Varying a minibinder against glycine reductase

A lysine on a loop was the landmark of this site on glycine reductase from Bacillota. Beside it lay a stretch of accessible backbone and a helix bearing both hydrophobic side chains and aspartates. An 87-residue minibinder met this surface with its third and fourth helices.

The target sequence: MKESVKMFIVTNNSKIKESFPEKDVRLIDTSYIGVLEECRKYIHKGSKLLSHPLYGSVKPNETPYRTVIMAEGDGLDYQSVELIEDAINTASKFQNDKKTPNWIESVMDDFRVIDLDIMTNTISRIQYEY

The starting binder: GREELISLIREAQYYLRLALESGDYEKYRSEIRDLAYRIYEFSTPENSIYRIAYSQLTDDTEDQEFIRNNFSVGLTVLNIALKKAEQ

The predicted pose of the binder on its target:
């Protein structure tokens, strides 16, 4: 018997909020790494990762958008701490090696669509498992 | 042309599915990189989806989990590119 989890989604992609109005989508106007840093704050308050912070991501120096799926929790999840710190370090390395291009709006929208398509499949899989 | 682009995208998707199903990314790497470059030649400033696919599919990482993620994301990018080419 599986326990119900309180899932929430941390993203800087407005299309996620628009596509899942019934879900707890926490939309933030921030950078790719800013989303990961927000997830780190939630983890230190007792939440946990339901997806690896970098799985399903376009290369962190190419895309401006990141979506991460989390659960509310009641204690520090050490695996989540390790994963989020590794993810921030990895994304920072990509961005330090090559700056994100100044994309025109049509390309920015393509990145939003890509993120949504991948995350829709991920959200569906997580809900099936939980 | 358009028909050539569609054919290239579908062939790239074919090799990506084989790589992802088998877990043998190195076996198909050369074909995938060649197809990604040929698709990339159709890119313009207004149509950068092919450049995005190229970047995903030709990364030099040796980390197997990153390769798997890049190929999986690349399939999604190519699906979007295919829909644009067919319009």

All structures and outcomes here were computed rather than measured, so the rankings are a model's predictions of binding. In each round, a script made one change to the parent sequence, meaning the best binder up to that point, and the variant was compared with that parent.

Round 1. Val77Arg replaced a valine on the binder's fourth helix that rested against target Ile114. The variant ranked far lower and was dropped. The model could not place it on the target with confidence, so there were no new contacts to read. A long, charged side chain was probably hard to accommodate against this hydrophobic patch.

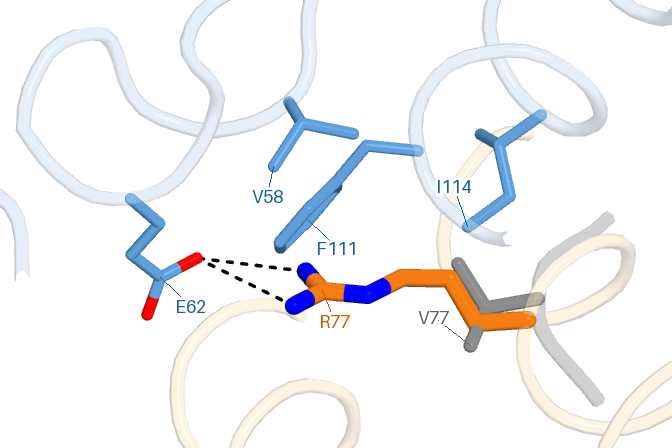
Binder change Val77Arg, with the old side chain in gray, the new one in orange, and target Val58, Glu62, Phe111 and Ile114 in blue. Dashes in these pictures mark polar contacts in a single prediction; the description keeps to bonds found in a majority of the models.

Round 2. Phe66Asn exchanged an aromatic ring on the fourth helix, which had no consistent contact with the target, for a small amide. The change was predicted to impair binding and was not kept. Asparagine found no partner either, although binder Ile49 and Ile52 now reached target Ile114. These contacts did not explain the decline.

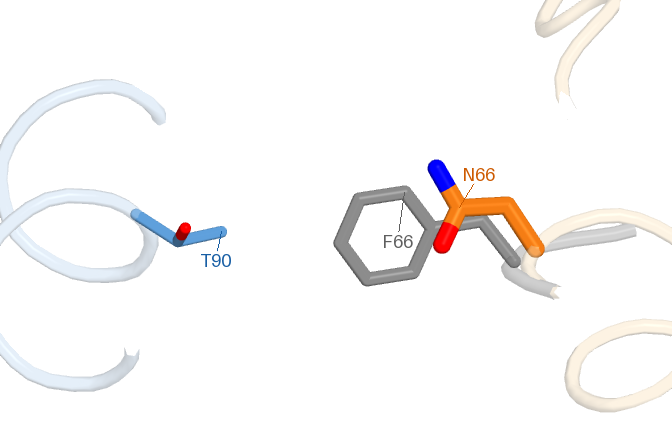
Binder change Phe66Asn, shown with target Thr90.

Round 3. Val73Pro altered a fourth-helix residue nestled among target Gly56, Ser57, Val58 and Ile118. It ranked lower, and valine stayed. Proline touched only Ser57 of that group, while binder Asn69 lost its hydrogen bond to target Gly56 and binder Ile49 parted from target Asp110. Proline lacks the backbone NH that helps hold a helix together, so local distortion may have compounded the poorer fit.

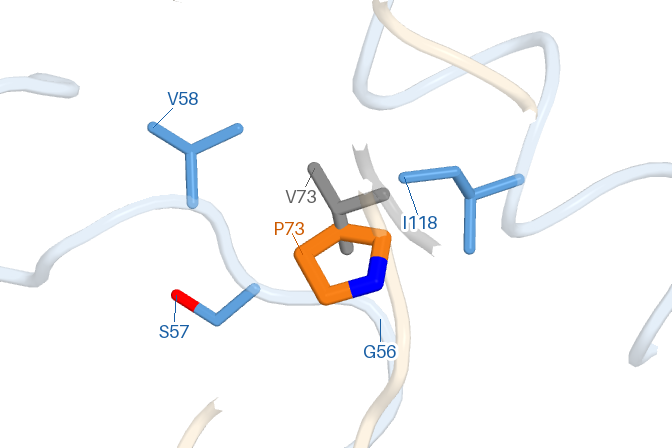
Binder change Val73Pro among target Gly56, Ser57, Val58 and Ile118.

Round 4. Asn69Leu put a similarly sized nonpolar side chain in place of a fourth-helix amide that hydrogen-bonded to the backbone of target Gly56 and Ser57. The result ranked lower than the parent sequence and was set aside. Leucine leaned on target Tyr55. Binder Ile49 and Ile52 gained contact with target Ile114, and Ile49 left target Asp110. The added packing apparently could not repay the lost hydrogen bonds.

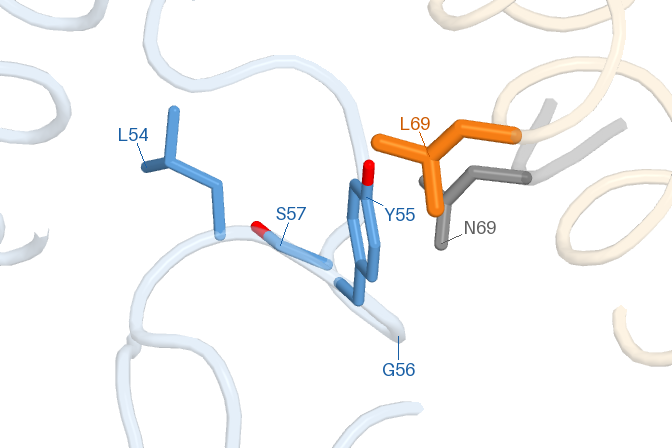
Binder change Asn69Leu beside target Leu54, Tyr55, Gly56 and Ser57.

Round 5. Asn69Met replaced the same backbone-bonding asparagine with a longer, more flexible residue. This too was predicted to impair binding, leaving the parent unchanged. Methionine lay against target Leu54 and Tyr55, but like leucine it had no hydrogen-bond donor in its side chain, which likely left the loop backbone less well satisfied.

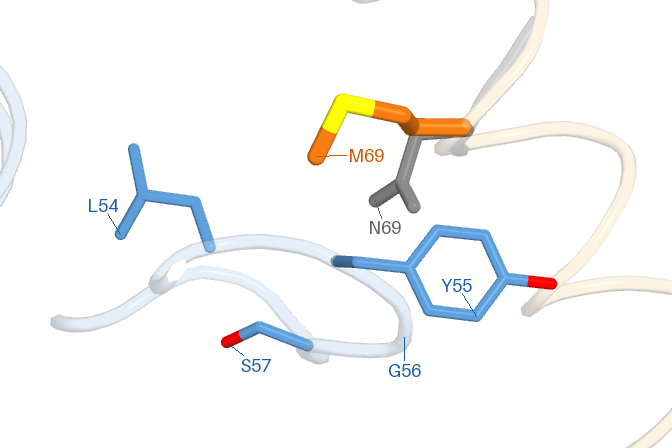
Binder change Asn69Met beside target Leu54, Tyr55, Gly56 and Ser57.

Round 6. Ile80Trp enlarged a fourth-helix side chain that touched target Val113 and Ile114. The variant ranked higher and became the parent sequence. Tryptophan preserved both contacts and also lay against target Asp110, forming a hydrogen bond to it. Elsewhere, binder Glu65 gained a hydrogen bond to target Tyr55, and binder Ile49 lost touch with target Asp110. The indole ring offers a broad nonpolar face and an NH donor, which plausibly suited a hydrophobic patch bordered by acids.

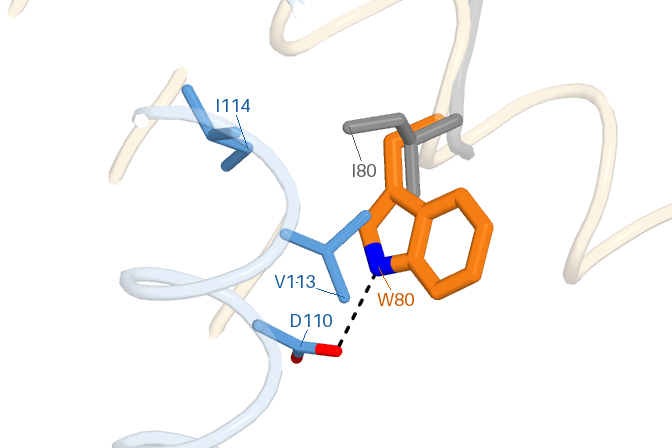
Binder change Ile80Trp with target Asp110, Val113 and Ile114.

Round 7. On the third helix, Ile52Tyr swapped out a branched side chain that sat against target Phe111. The ranking fell sharply, so isoleucine was retained. No reliable bound arrangement emerged. Aromatic rings often pair well, but here there may have been too little room for tyrosine or no partner for its hydroxyl.

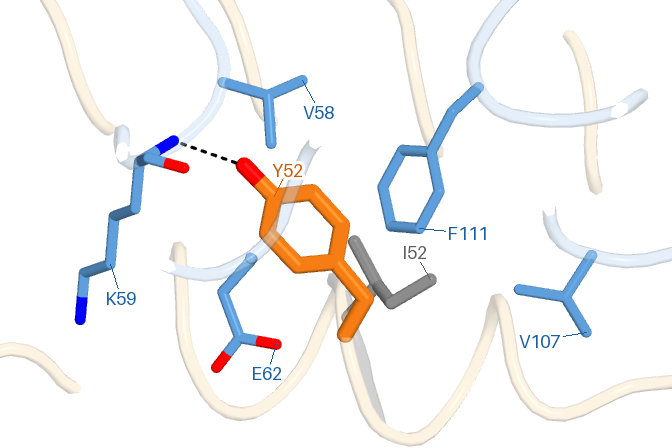
Binder change Ile52Tyr with target Val58, Lys59, Glu62, Val107 and Phe111.

Round 8. Val73His introduced a polar ring where valine fitted between target Ile118 and the target loop from Gly56 to Val58. It was predicted to impair binding severely and was discarded. The model did not settle on a trustworthy complex. Together with the proline result, this suggested a snug spot that needed a compact, nonpolar residue on a regular helix.

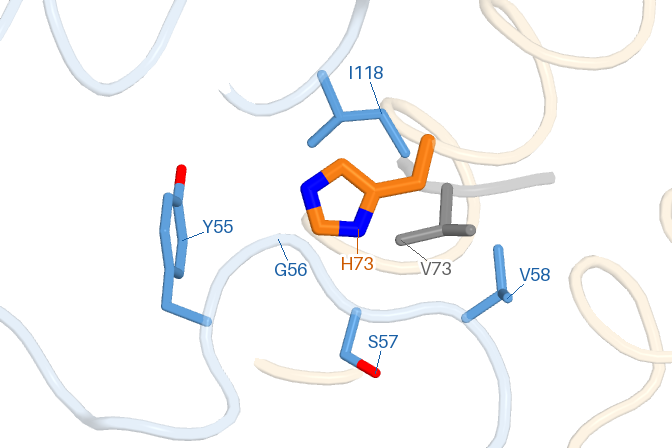
Binder change Val73His among target Tyr55, Gly56, Ser57, Val58 and Ile118.

Round 9. Glu65Gly removed the fourth-helix side chain that had been hydrogen-bonding to target Tyr55. This variant ranked higher, and the change was carried forward. Glycine only grazed the tyrosine, but neighboring binder Phe66 now met target Leu54. Removing the glutamate may have let this end of the helix settle against the loop, with hydrophobic packing worth more than the surrendered bond.

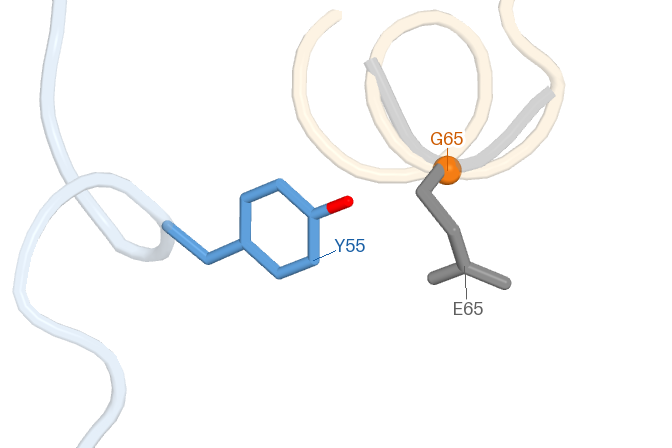
Binder change Glu65Gly next to target Tyr55.

Round 10. Trp80Ile restored the starting residue where tryptophan had covered target Asp110, Val113 and Ile114 and hydrogen-bonded to the aspartate. The reversal ranked lower, so tryptophan remained. Isoleucine held only Val113 and Ile114. Farther off, binder Phe66 left target Leu54 and Tyr55, and binder Gln56 lost its bond to the backbone of target Lys59, though binder Asn69 gained one to target Ser57. The large ring seemed to affect how the whole binder sat.

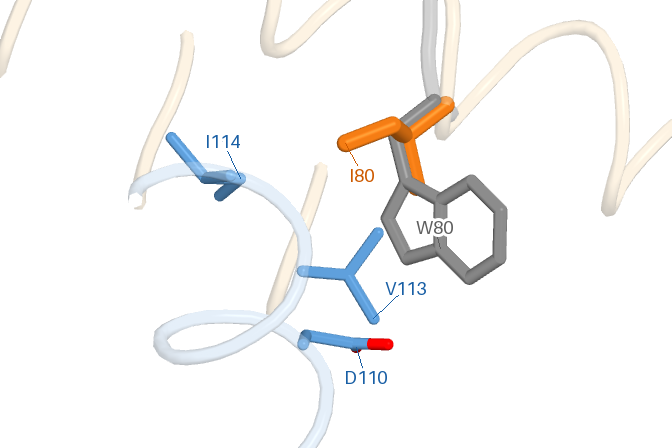
Binder change Trp80Ile with target Asp110, Val113 and Ile114.

Round 11. Asn69Trp replaced an asparagine that, in the current parent, touched target Tyr55 and bonded to the backbone of target Gly56. The prediction was impaired binding, and the parent stood. Tryptophan spread across target Leu54, Tyr55, Ser57, Pro60 and Phe94 and bonded to the Ser57 backbone. However, binder Ser55 lost a hydrogen bond to target Lys59, and binder Phe66 left target Leu54. Every replacement for Asn69 gave up the Gly56 bond, suggesting that it mattered more than broad contact.

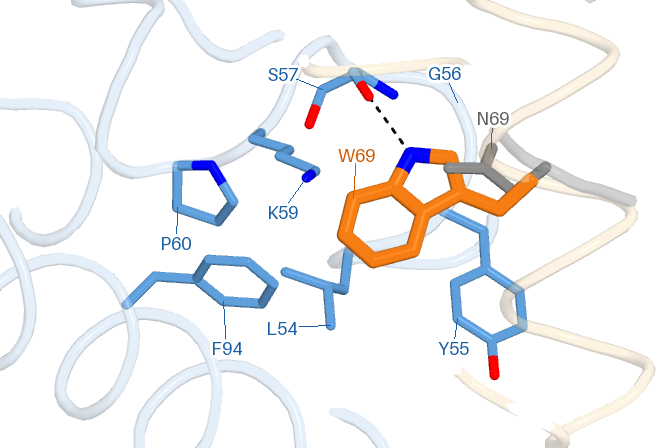
Binder change Asn69Trp with target Leu54, Tyr55, Gly56, Ser57, Lys59, Pro60 and Phe94.

Round 12. Thr76Met lengthened a fourth-helix residue lying against target Asp117 and Ile118. The ranking was essentially unchanged, and the parent sequence kept its threonine. Methionine touched the same residues, so neither the threonine hydroxyl nor the extra length appeared decisive.

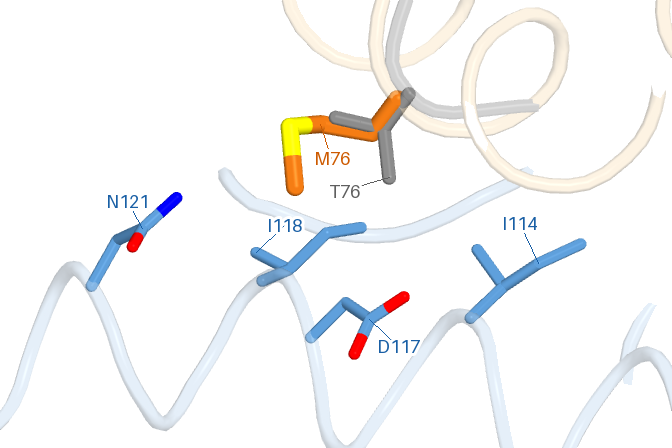
Binder change Thr76Met near target Ile114, Asp117, Ile118 and Asn121.

Round 13. Ser55Trp changed a third-helix serine whose side chain hydrogen-bonded to target Lys59 and Glu62, and whose backbone also bonded to that lysine. The variant ranked far lower and went no further. Of those bonds, only the backbone one survived, and binder Ser48 lost contact with target Trp103. A bulky ring probably could not stand in for a small hydroxyl between these charged groups.

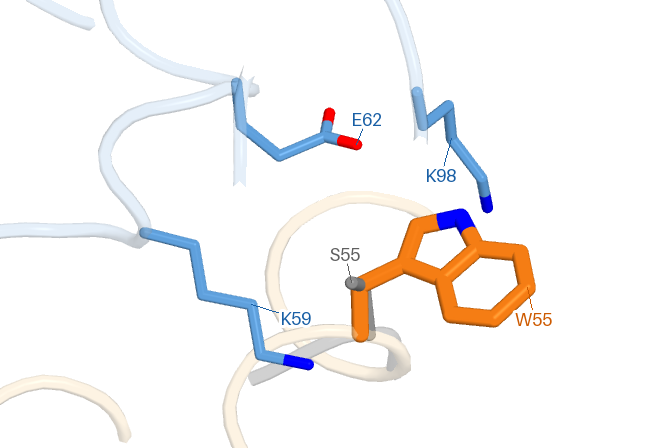
Binder change Ser55Trp with target Lys59, Glu62 and Lys98.

Round 14. Ser55Arg placed a positive charge where the same serine linked target Lys59 and Glu62. It was predicted to impair binding and was not adopted. Arginine formed a salt bridge with Glu62, but gave up the Lys59 bonds and came close to the like charge of target Lys98, a trade that probably cost more than it returned. Binder Ser48 again left target Trp103, while binder Trp80 shifted from target Asp110 to Asp117 and binder Asn69 gained a bond to target Ser57.

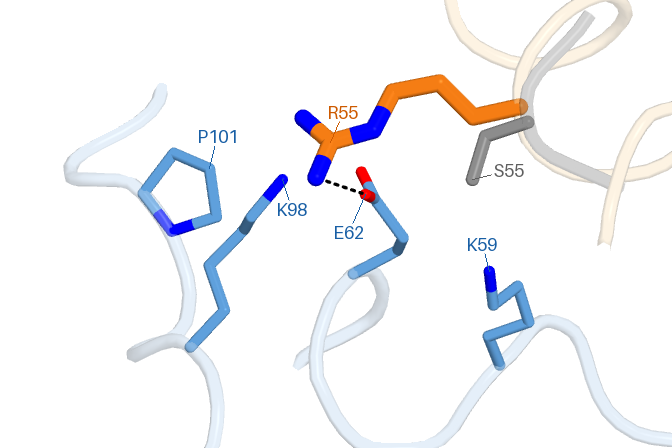
Binder change Ser55Arg with target Lys59, Glu62, Lys98 and Pro101.

Round 15. Tyr40Arg altered the second helix, at a position with no persistent target contact. The change was predicted to improve binding and joined the parent sequence. Arginine made no lasting contact either. Binder Ser55 gained packing against target Glu62, and binder Trp80 left target Asp110 to hydrogen-bond with Asp117. An indirect effect through charge or helix positioning was possible, but the contacts did not establish a cause.

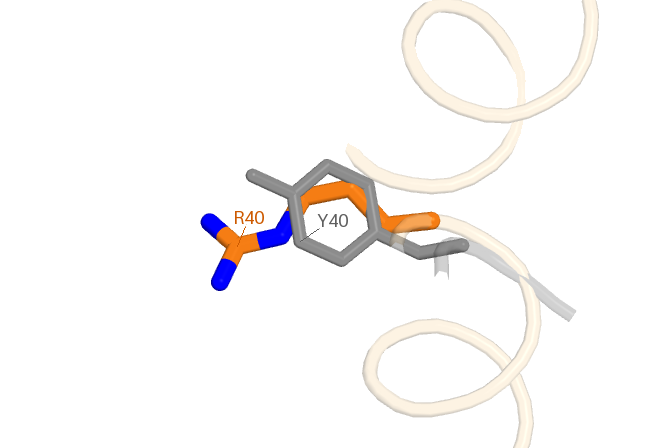
Binder change Tyr40Arg, with no target residue near enough to be drawn.

Round 16. Val77Ala trimmed the fourth-helix valine resting on target Ile114. It ranked lower, and valine was kept. Alanine scarcely reached Ile114, and binder Trp80 lost that contact too, although binder Ile49 and Thr76 picked it up amid other small shifts. With arginine also disfavored, the position seemed to need enough hydrophobic bulk to fill the space, without great length or charge.

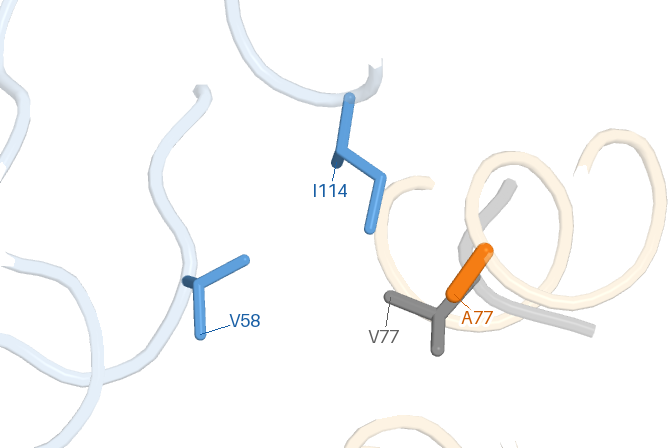
Binder change Val77Ala with target Val58 and Ile114.

Round 17. Trp80Ile was tried in the newer parent, where tryptophan touched target Val113 and Ile114 and bonded to target Asp117. Once more it ranked lower and was rejected. Isoleucine maintained the hydrophobic contacts without the hydrogen bond, and binder Ser55 no longer packed against target Glu62. Tryptophan's advantage may have come from reaching an aspartate, whichever one it was.

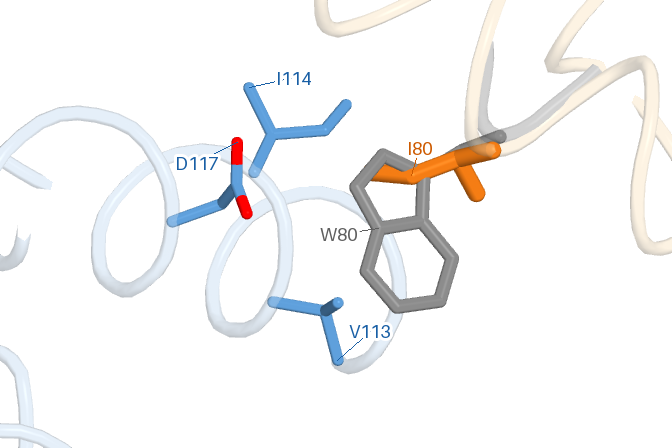
Binder change Trp80Ile with target Val113, Ile114 and Asp117.

Round 18. Thr76Gln put a longer amide where threonine met target Asp117 and Ile118. It was predicted to impair binding, so the parent stayed. Glutamine retained only Ile118. Binder Trp80 swung from target Asp117 back to Asp110, which binder Lys84 also pressed against, and binder Ser55 lost its packing with target Glu62. Since methionine had been tolerated, the polar tip was a likelier cause than length.

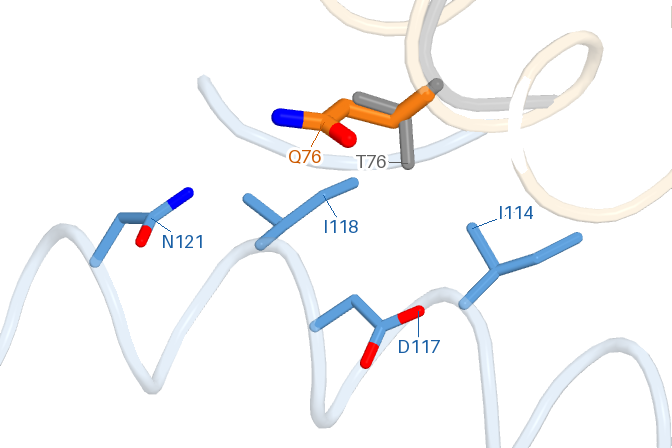
Binder change Thr76Gln near target Ile114, Asp117, Ile118 and Asn121.

The best design overall came from round 15. It combined Ile80Trp, Glu65Gly and Tyr40Arg, ranked far higher than the start, and had a confidently predicted interface.

The final binder: GREELISLIREAQYYLRLALESGDYEKYRSEIRDLAYRIREFSTPENSIYRIAYSQLTDDTEDQGFIRNNFSVGLTVLNWALKKAEQ

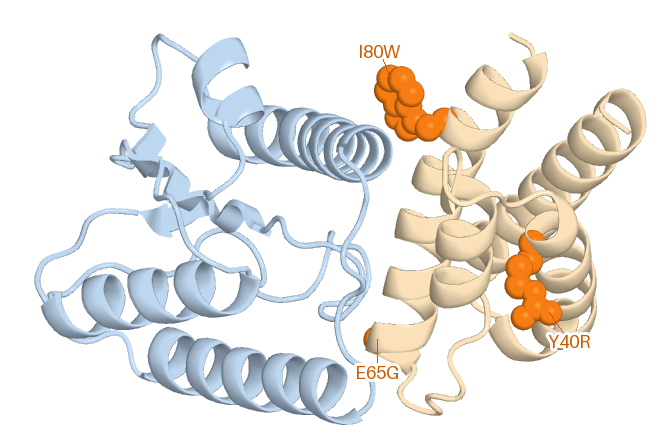
The whole final complex, with the target in pale blue, the binder in pale orange and the side chains that differ from the start as orange spheres.

Taken together, the predictions favored a closely fitted hydrophobic center: binder Ile52 against target Trp103 and Phe111, binder Val73 between the target loop and Ile118, and binder Val77 on target Ile114. There was room for a large ring at binder position 80, where tryptophan could cover nonpolar surface and bond to an aspartate. Binder position 76 accepted threonine or methionine.

Along the target loop, the predictions favored small polar side chains, with binder Ser55 engaging target Lys59 and Glu62, and binder Asn69 bonding to the backbone of target Gly56. They also preferred glycine at binder position 65, beside the Phe66 that ended up against target Leu54 and Tyr55, and arginine at position 40, away from the interface. Salt bridges from binder Asp59 to target Lys59 and from binder Lys84 to target Asp110 flanked the site, though neither was varied.

The changes most strongly disfavored put large side chains at binder positions 52, 55, 73 and 77. The predictions also argued against proline at 73, alanine at 77, glutamine at 76, asparagine at 66, and trading the hydrogen bonding of Asn69 for more hydrophobic contact.